Mutants of a minibinder against levodione reductase

Target, bacterial levodione reductase: MGRIDGLWLNAGYAQVGTLESVDAAAFNQMMNANVRGPMLQLARLSPMLNAGASVVVTSSSSTYEGAPTTSLYAATKGAVVAMARSWAAEMAERGVRVNVLIPGPIETNFRHFMPEASRRQFEDFVVGQVPLKRAGTADEAAAVALFLLSDDASYVTGSQYAVDGGLVRY

Starting minibinder: GNVVIIIDKNAKKGPKVELAANFKKLSEEEKVYYFELAESLARRLKKKTGKPWPVKIVELPDDIDLSPIDLDN

The predicted pose of the binder on its target:
């Protein structure tokens, strides 16, 4: 039996669409991937967590943005926030911390293979809405995740930590 | 497509980072992103601890449920 010292749950499925476009199948697919998945994963992995372990769960700035066409996605990432707060309270007796990472727009190397119009639309959004005027990187998100996963954050549990270039102010 | 990144400080063959997912359910963009997250974490752990932290890829089954992960390997 292995033992877990850090656990980072990443639910990454996203589709955008108008409220009218959401049907039961789309609803179930996103809820299963972004809500059911992380919950069942943690429930199964919980016995393998060492005392002093840290859990990070990825939400999204979409939870707080209020952007059009994101209501289902934002709901699922809001559910992640709610679940993690309960888990933090429940697991504290075991010496296990639980925190939420809230990324904003993150650049990946994959974007340079996208149609130029889509890349331009993303870049215009970022320049227009993100105070730091750029997307973050995977490395920048991982830096904050490691802080939360490490003993450097030993008094941090039940918290939400934004990595979004200032996009969302809650 | 759910993705789990695991830190195992005391694995038998030394500390490691595991990137576990059902990779057939991930888009190419998602695969790149999650691999970059795991590799960045491993680089930072190496810098912080002075030890190598290899990234181990773990394939999960089609079910939403997480298969047992061999943390002793």

All structures and binding outcomes below came from a structure prediction model, and none was measured in an experiment.

Mutant 1. Model output for D8N: improved binding to the target. Binder D8, on the first strand, had held its negative charge close to that of target D5. The neutral N8 made only light contact with target R3 and D5, so relief of charge repulsion was a likely explanation. Elsewhere, binder G1 gained a main-chain hydrogen bond with target G12, the backbone of binder D63 bonded to target Q41, and binder I64 settled against target L40. Binder V3 and V4 lost their packing against target N10 and L7, respectively. D8N was carried forward.

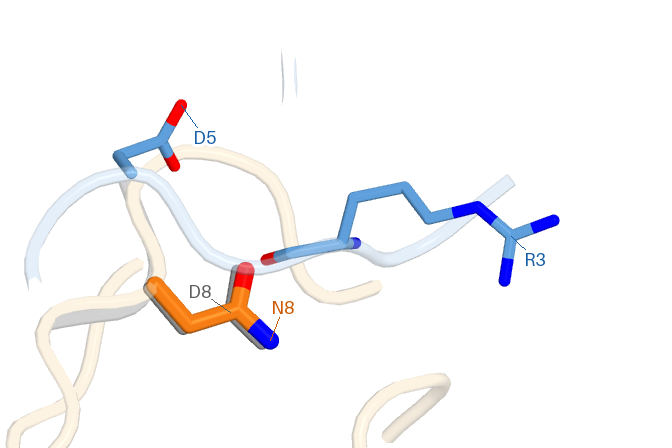
D8N beside target R3 and D5, with the old side chain in gray, the new one in orange and target residues in blue. Here and below, any dashes link polar atoms that lie close in one sampled model; only those that persist from model to model count as bonds in the text.

Mutant 2. Versus the best design so far, I64V+L66F was predicted to be the weaker binder. Both positions lay in the binder's C-terminal loop, alongside a target helix. I64 had rested against target L40, and L66 against target Q41 and L45. In the mutant, V64 met target R44 and L45 while F66 met target L40 and Q41, and the bond from binder D63 to target Q41 was lost. The exchange of partners suggested that the loop had shifted into a poorer fit, although the pair did not show which mutation was responsible. Neither was kept.

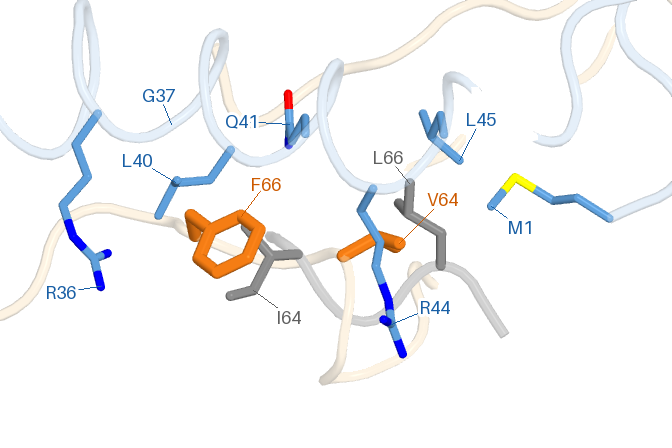
I64V+L66F near target L40, Q41, R44 and L45, with the old binder laid onto the new pose.

Mutant 3. Tried I64R; binding to the target dropped, per model. The isoleucine had made a hydrophobic contact with target L40, whereas the arginine found no lasting partner. Binder L66 also came away from target L45, and the backbone bonds from binder G1 to target G12 and binder D63 to target Q41 disappeared. A long, charged side chain probably could not seat the loop as isoleucine had. I64 stayed.

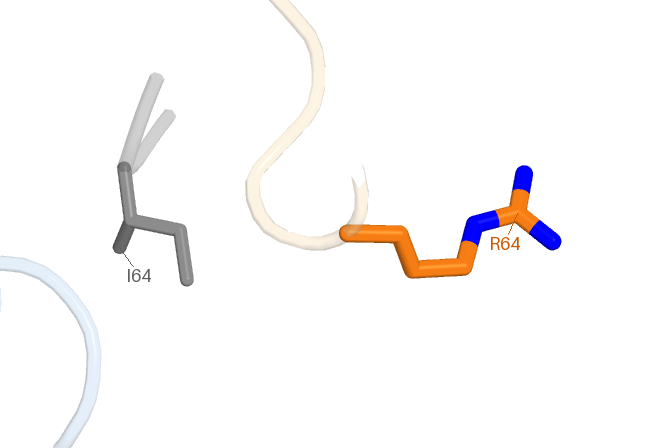
I64R, with the old binder laid onto the new pose and no target residue near enough to draw.

Mutant 4. The D63Q change seemed to hurt predicted binding. Binder D63, in the same loop, had hydrogen-bonded to target Q41 through its backbone, and Q63 made no consistent contact. Since glutamine has the same backbone atoms, the effect was probably indirect, with aspartate favoring a loop shape that presented the main chain to the target. The mutation was dropped.

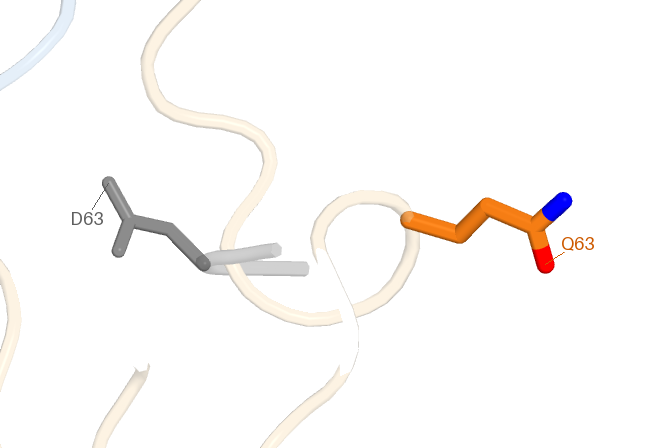
D63Q, with the old binder superposed on the new pose and no target residue within drawing range.

Mutant 5. Model output for N2W+L66S: impaired binding to the target. Near the binder's N-terminus, N2 had hydrogen-bonded to the backbone of target A33, while W2 leaned on target Q41 instead. Binder S66 gave up the leucine's contacts with target Q41 and L45 and only grazed target R36. Its neighbors D63 and I64 lost their hold on target Q41 and L40. Gains elsewhere, including a salt bridge from binder E18 to target R3, apparently did not compensate. Either mutation could have caused the decline, and both were discarded.

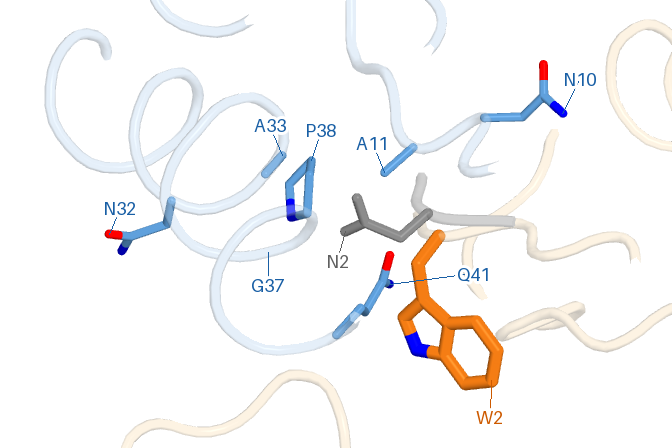
N2W among target residues including A33, G37, P38 and Q41.

Mutant 6. Versus the best design so far, the L66F variant was modelled as about an equally good binder. Phenylalanine kept the leucine's contacts with target Q41 and L45 and added target R44, while the binder's own R44 lost contact with target L146. The site appeared to accept a larger hydrophobic group with no clear benefit, and L66F was not adopted here.

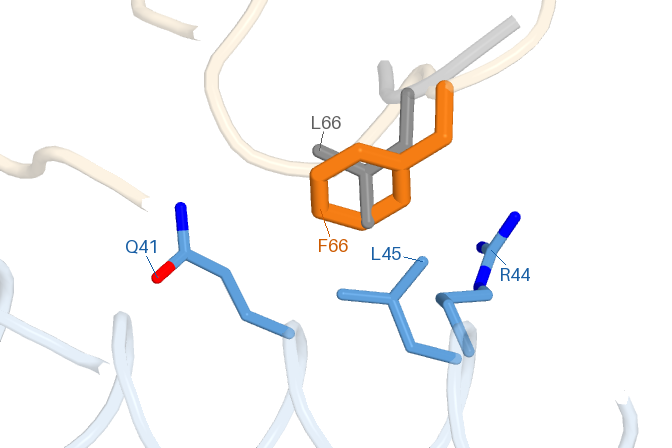
L66F beside target Q41, R44 and L45.

Mutant 7. Tried E29L; binding to the target held steady, per model. On the binder's first helix, both glutamate and leucine lay against target F110, suggesting that the glutamate's methylene groups already served this aromatic ring adequately. New contacts from binder V32 to target F110 and from binder E36 to the backbone of target N109 brought no evident advantage. E29 was retained.

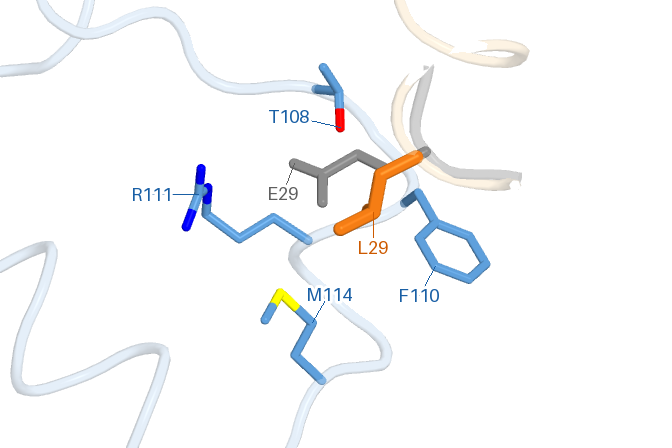
E29L with target T108, F110, R111 and M114.

Mutant 8. The Y34T change seemed to do little to predicted binding. Binder Y34, also on the first helix, had reached target N10, but the shorter threonine had no stable contact. Among other small shifts, binder V3 picked up packing against that same N10, which may have offset the loss. The ring looked dispensable, but the mutation was not taken forward.

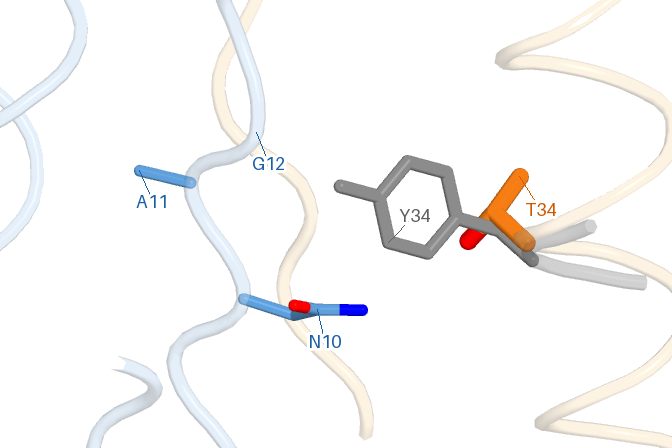
Y34T near target N10, A11 and G12.

Mutant 9. Model output for I6Y+D72T: greatly impaired binding to the target. On the binder's first strand, I6 had contacted target I4, and Y6 touched both I4 and L7. In the binder's tail, T72 lost the aspartate's hydrogen bond to the backbone of target G2. Binder G1 and N2 also lost their bonds to target G12 and A33. The bulky tyrosine may have disturbed the strand, or the tail may have needed its anchor, but the two effects were not separated. Both mutations were rejected.

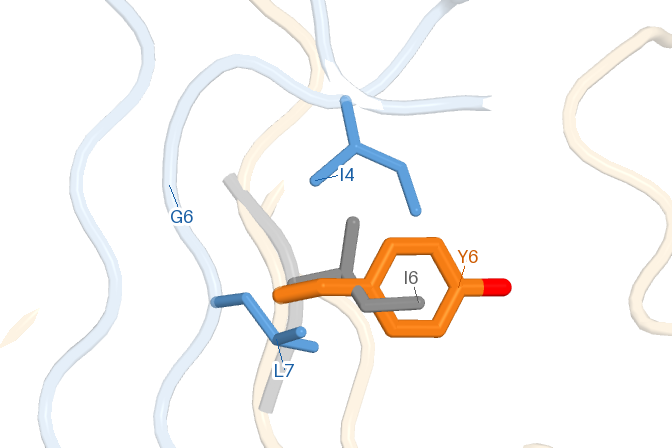
I6Y beside target I4, G6 and L7.

Mutant 10. Versus the best design so far, N8P+L37Q was predicted to be a much weaker binder. Like the asparagine, binder P8 only brushed the target, but binder K9 moved its backbone bond from target D5 to R3, and binder I7 left target L149. On the binder's helix, Q37 kept the leucine's contacts with target W8 and A138 and added a hydrogen bond to target N10. Proline might have distorted the strand's end, and placing a polar amide in a hydrophobic site might have cost more than the new bond returned. Neither mutation was tested alone or kept.

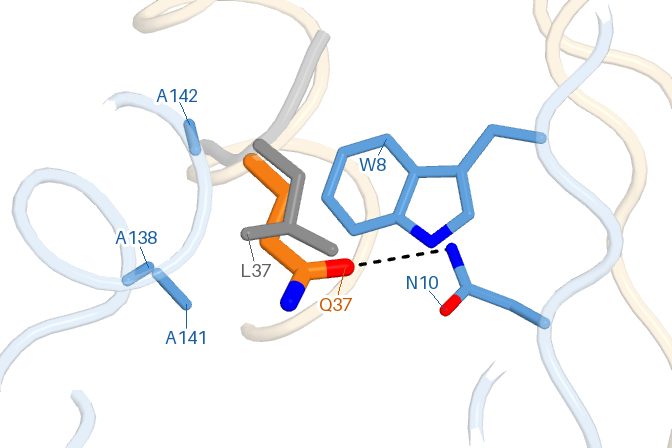
L37Q among target W8, N10, A138, A141 and A142.

Mutant 11. Tried L66S alone; binding to the target fell, per model. Serine lost the leucine's packing against target Q41 and L45 and merely skimmed target R44. As in mutant 5, binder D63 and I64 let go of target Q41 and L40, so this loosening did not require N2W. Together with the tolerated phenylalanine, the result suggested that a sizable nonpolar side chain at position 66 helped hold the neighboring loop down. The serine was discarded.

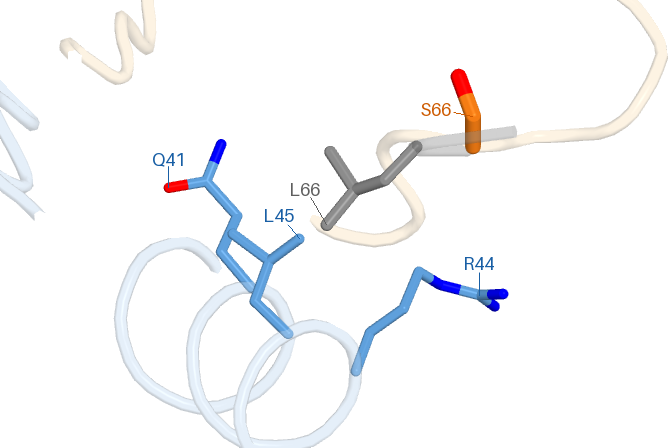
L66S with target Q41, R44 and L45.

Mutant 12. The E36D change seemed to make no real difference in the model. Binder E36, on the first helix, had hydrogen-bonded to target N109, while the shorter aspartate made only glancing contact with target N109 and A138. Binder D72 also lost its bond to target G2. Neither bond appeared essential, perhaps because water could satisfy the same groups. E36 stayed.

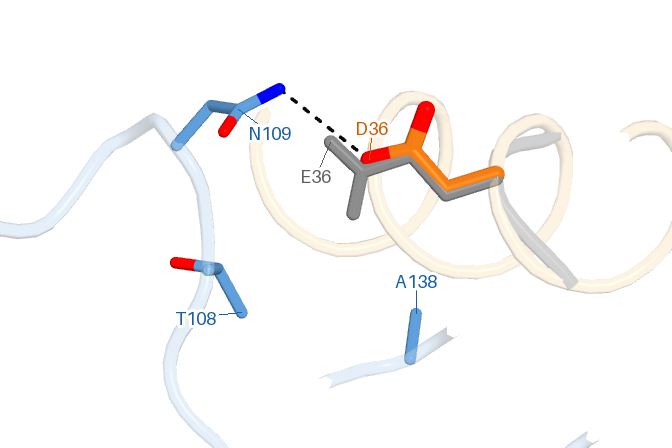
E36D near target T108, N109 and A138.

Mutant 13. Model output for E30L: essentially unaltered binding to the target. Glutamate and leucine at this binder helix position both scarcely reached target G12, and no other contacts changed. The added hydrophobic surface probably had little to bury itself against. The mutation was left out.

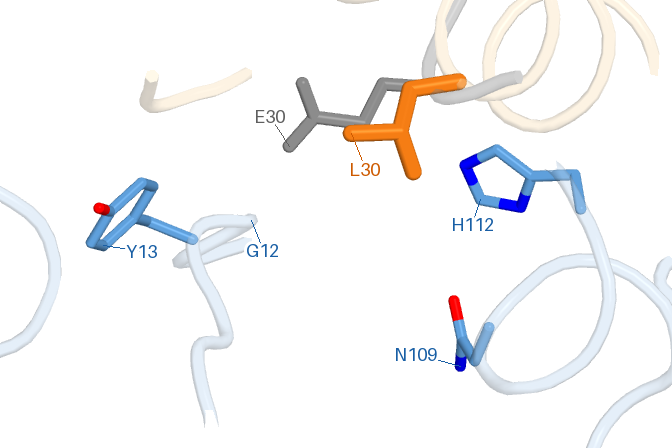
E30L with target G12, Y13, N109 and H112.

Mutant 14. Versus the best design so far, E18I+L66F was predicted to be the stronger binder. F66 again added target R44 to the leucine's contacts with target Q41 and L45. Position 18, on the binder's second strand, had no persistent target contact before or after. Binder L71 gained contact with target R3, while binder V4 lost target L9 and Q41. Because L66F alone had been neutral, the gain seemed to depend on E18I, by itself or together with F66. The contacts did not explain it, though isoleucine's preference for strands might have steadied the binder's fold. Both mutations were carried forward with D8N.

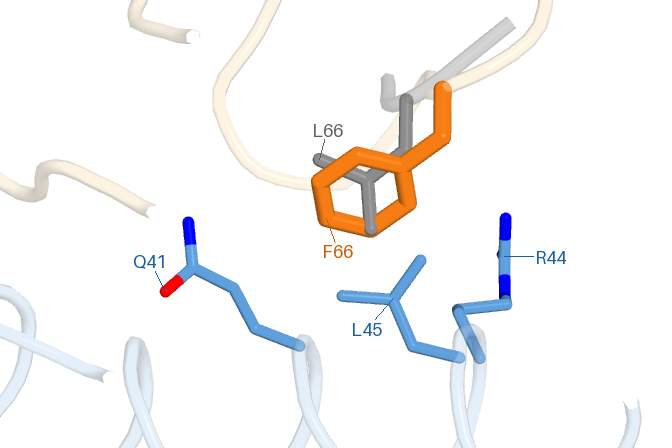
L66F, from the E18I+L66F mutant, beside target Q41, R44 and L45.

Mutant 15. Tried L41I; binding to the target stayed about level, per model. On the binder's first helix, L41 had sat against target L146 and L149. Isoleucine kept L146 and traded L149 for target W8 and A142. One set of hydrophobic contacts apparently substituted for the other, and L41 was retained.

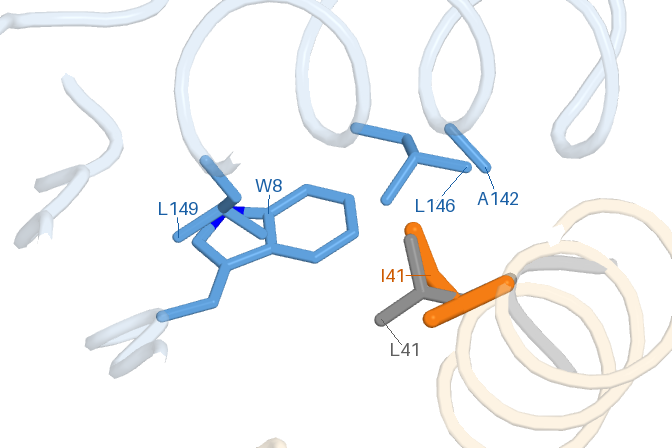
L41I among target W8, A142, L146 and L149.

Mutant 16. The I64Q change seemed to weaken predicted binding. Binder I64 had nestled against target L40 and R44, with a backbone hydrogen bond to the latter, and glutamine maintained none of this. The backbone bonds of binder G1 and D63 were lost too, as they had been with I64R. That a neutral polar residue also did worse pointed to the missing hydrophobic fit more than to charge. The mutation was dropped.

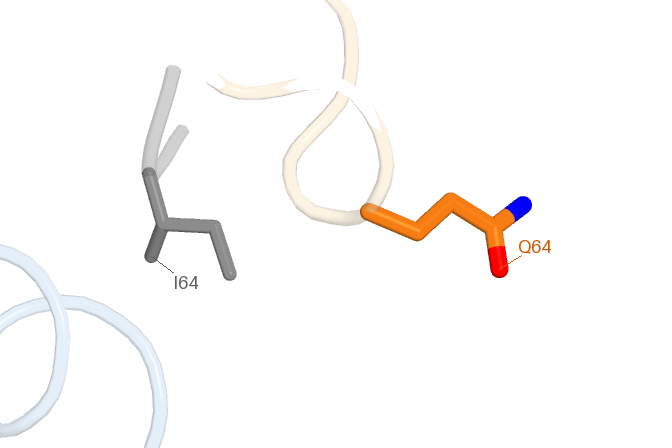
I64Q, with the old binder overlaid on the new pose and no target residue close enough to show.

Mutant 17. Model output for L41A+F66Y: impaired binding to the target. Binder A41 made only faint contact with target A142 and L146, where leucine had engaged L146 and L149. Binder Y66 kept the phenylalanine's partners, target Q41, R44 and L45, yet binder D63 and I64 lost their contacts with target Q41 and L40. A gap under the helix or a loop nudged by the new hydroxyl could each have contributed. Neither mutation was kept.

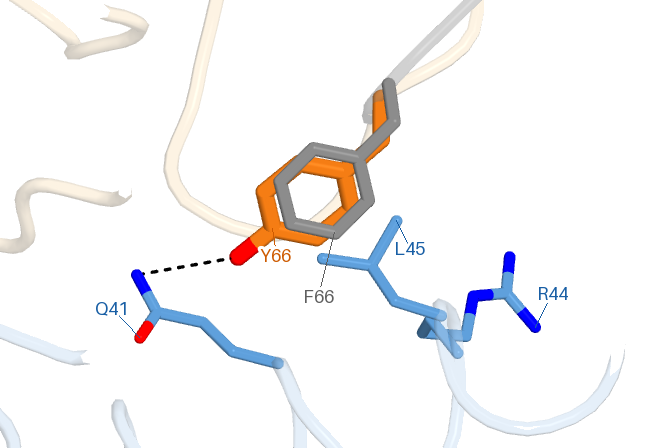
F66Y beside target Q41, R44 and L45.

The best design overall was mutant 14, which carried D8N+E18I+L66F. Its predicted binding was far better than that of the starting design, and its interface was modelled with confidence.

Final sequence: GNVVIIINKNAKKGPKVILAANFKKLSEEEKVYYFELAESLARRLKKKTGKPWPVKIVELPDDIDFSPIDLDN

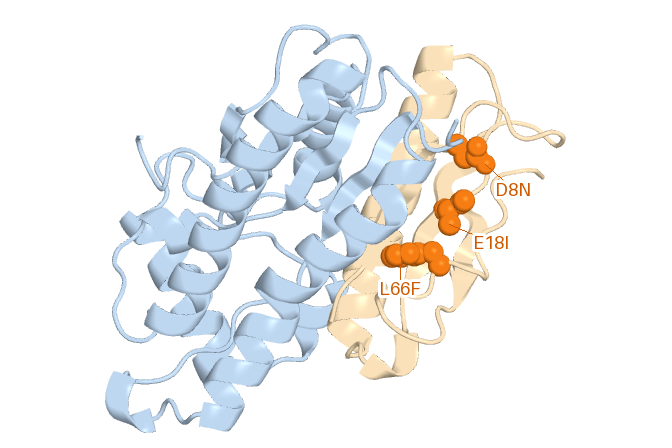
The final complex, with the target in pale blue, the binder in pale orange and the side chains changed by D8N+E18I+L66F as orange spheres.

The predictions favored a binder that engaged this target with a strand, a helix and a loop. Binder G1, V3, I5 and I7 paired their main chain with the target's between D5 and G12, while the isoleucines at positions 5 to 7 supplied hydrophobic packing. At binder position 8, near target D5, neutral asparagine was preferred to aspartate.

On the helix, binder Y33, L37, L41 and L45 covered a hydrophobic surface that included target W8, I106, A138, L146 and L149, and isoleucine served about as well at position 41. Binder R43 and R44 formed salt bridges with target D139, as did binder K48 with target D152, although these were never varied. The substitutions tried at binder positions 29, 30, 34 and 36 made little difference.

In the binder's loop, the predictions favored aspartate at 63, isoleucine at 64 and leucine or phenylalanine at 66, facing target L40, Q41, R44 and L45. Phenylalanine did best with isoleucine at binder position 18, which lay outside the interface. The model argued against glutamine at 63, arginine or glutamine at 64 and serine at 66. It also disfavored I64V+L66F, N2W+L66S and L41A+F66Y, and most strongly I6Y+D72T and N8P+L37Q, with those penalties applying to each pair as a whole.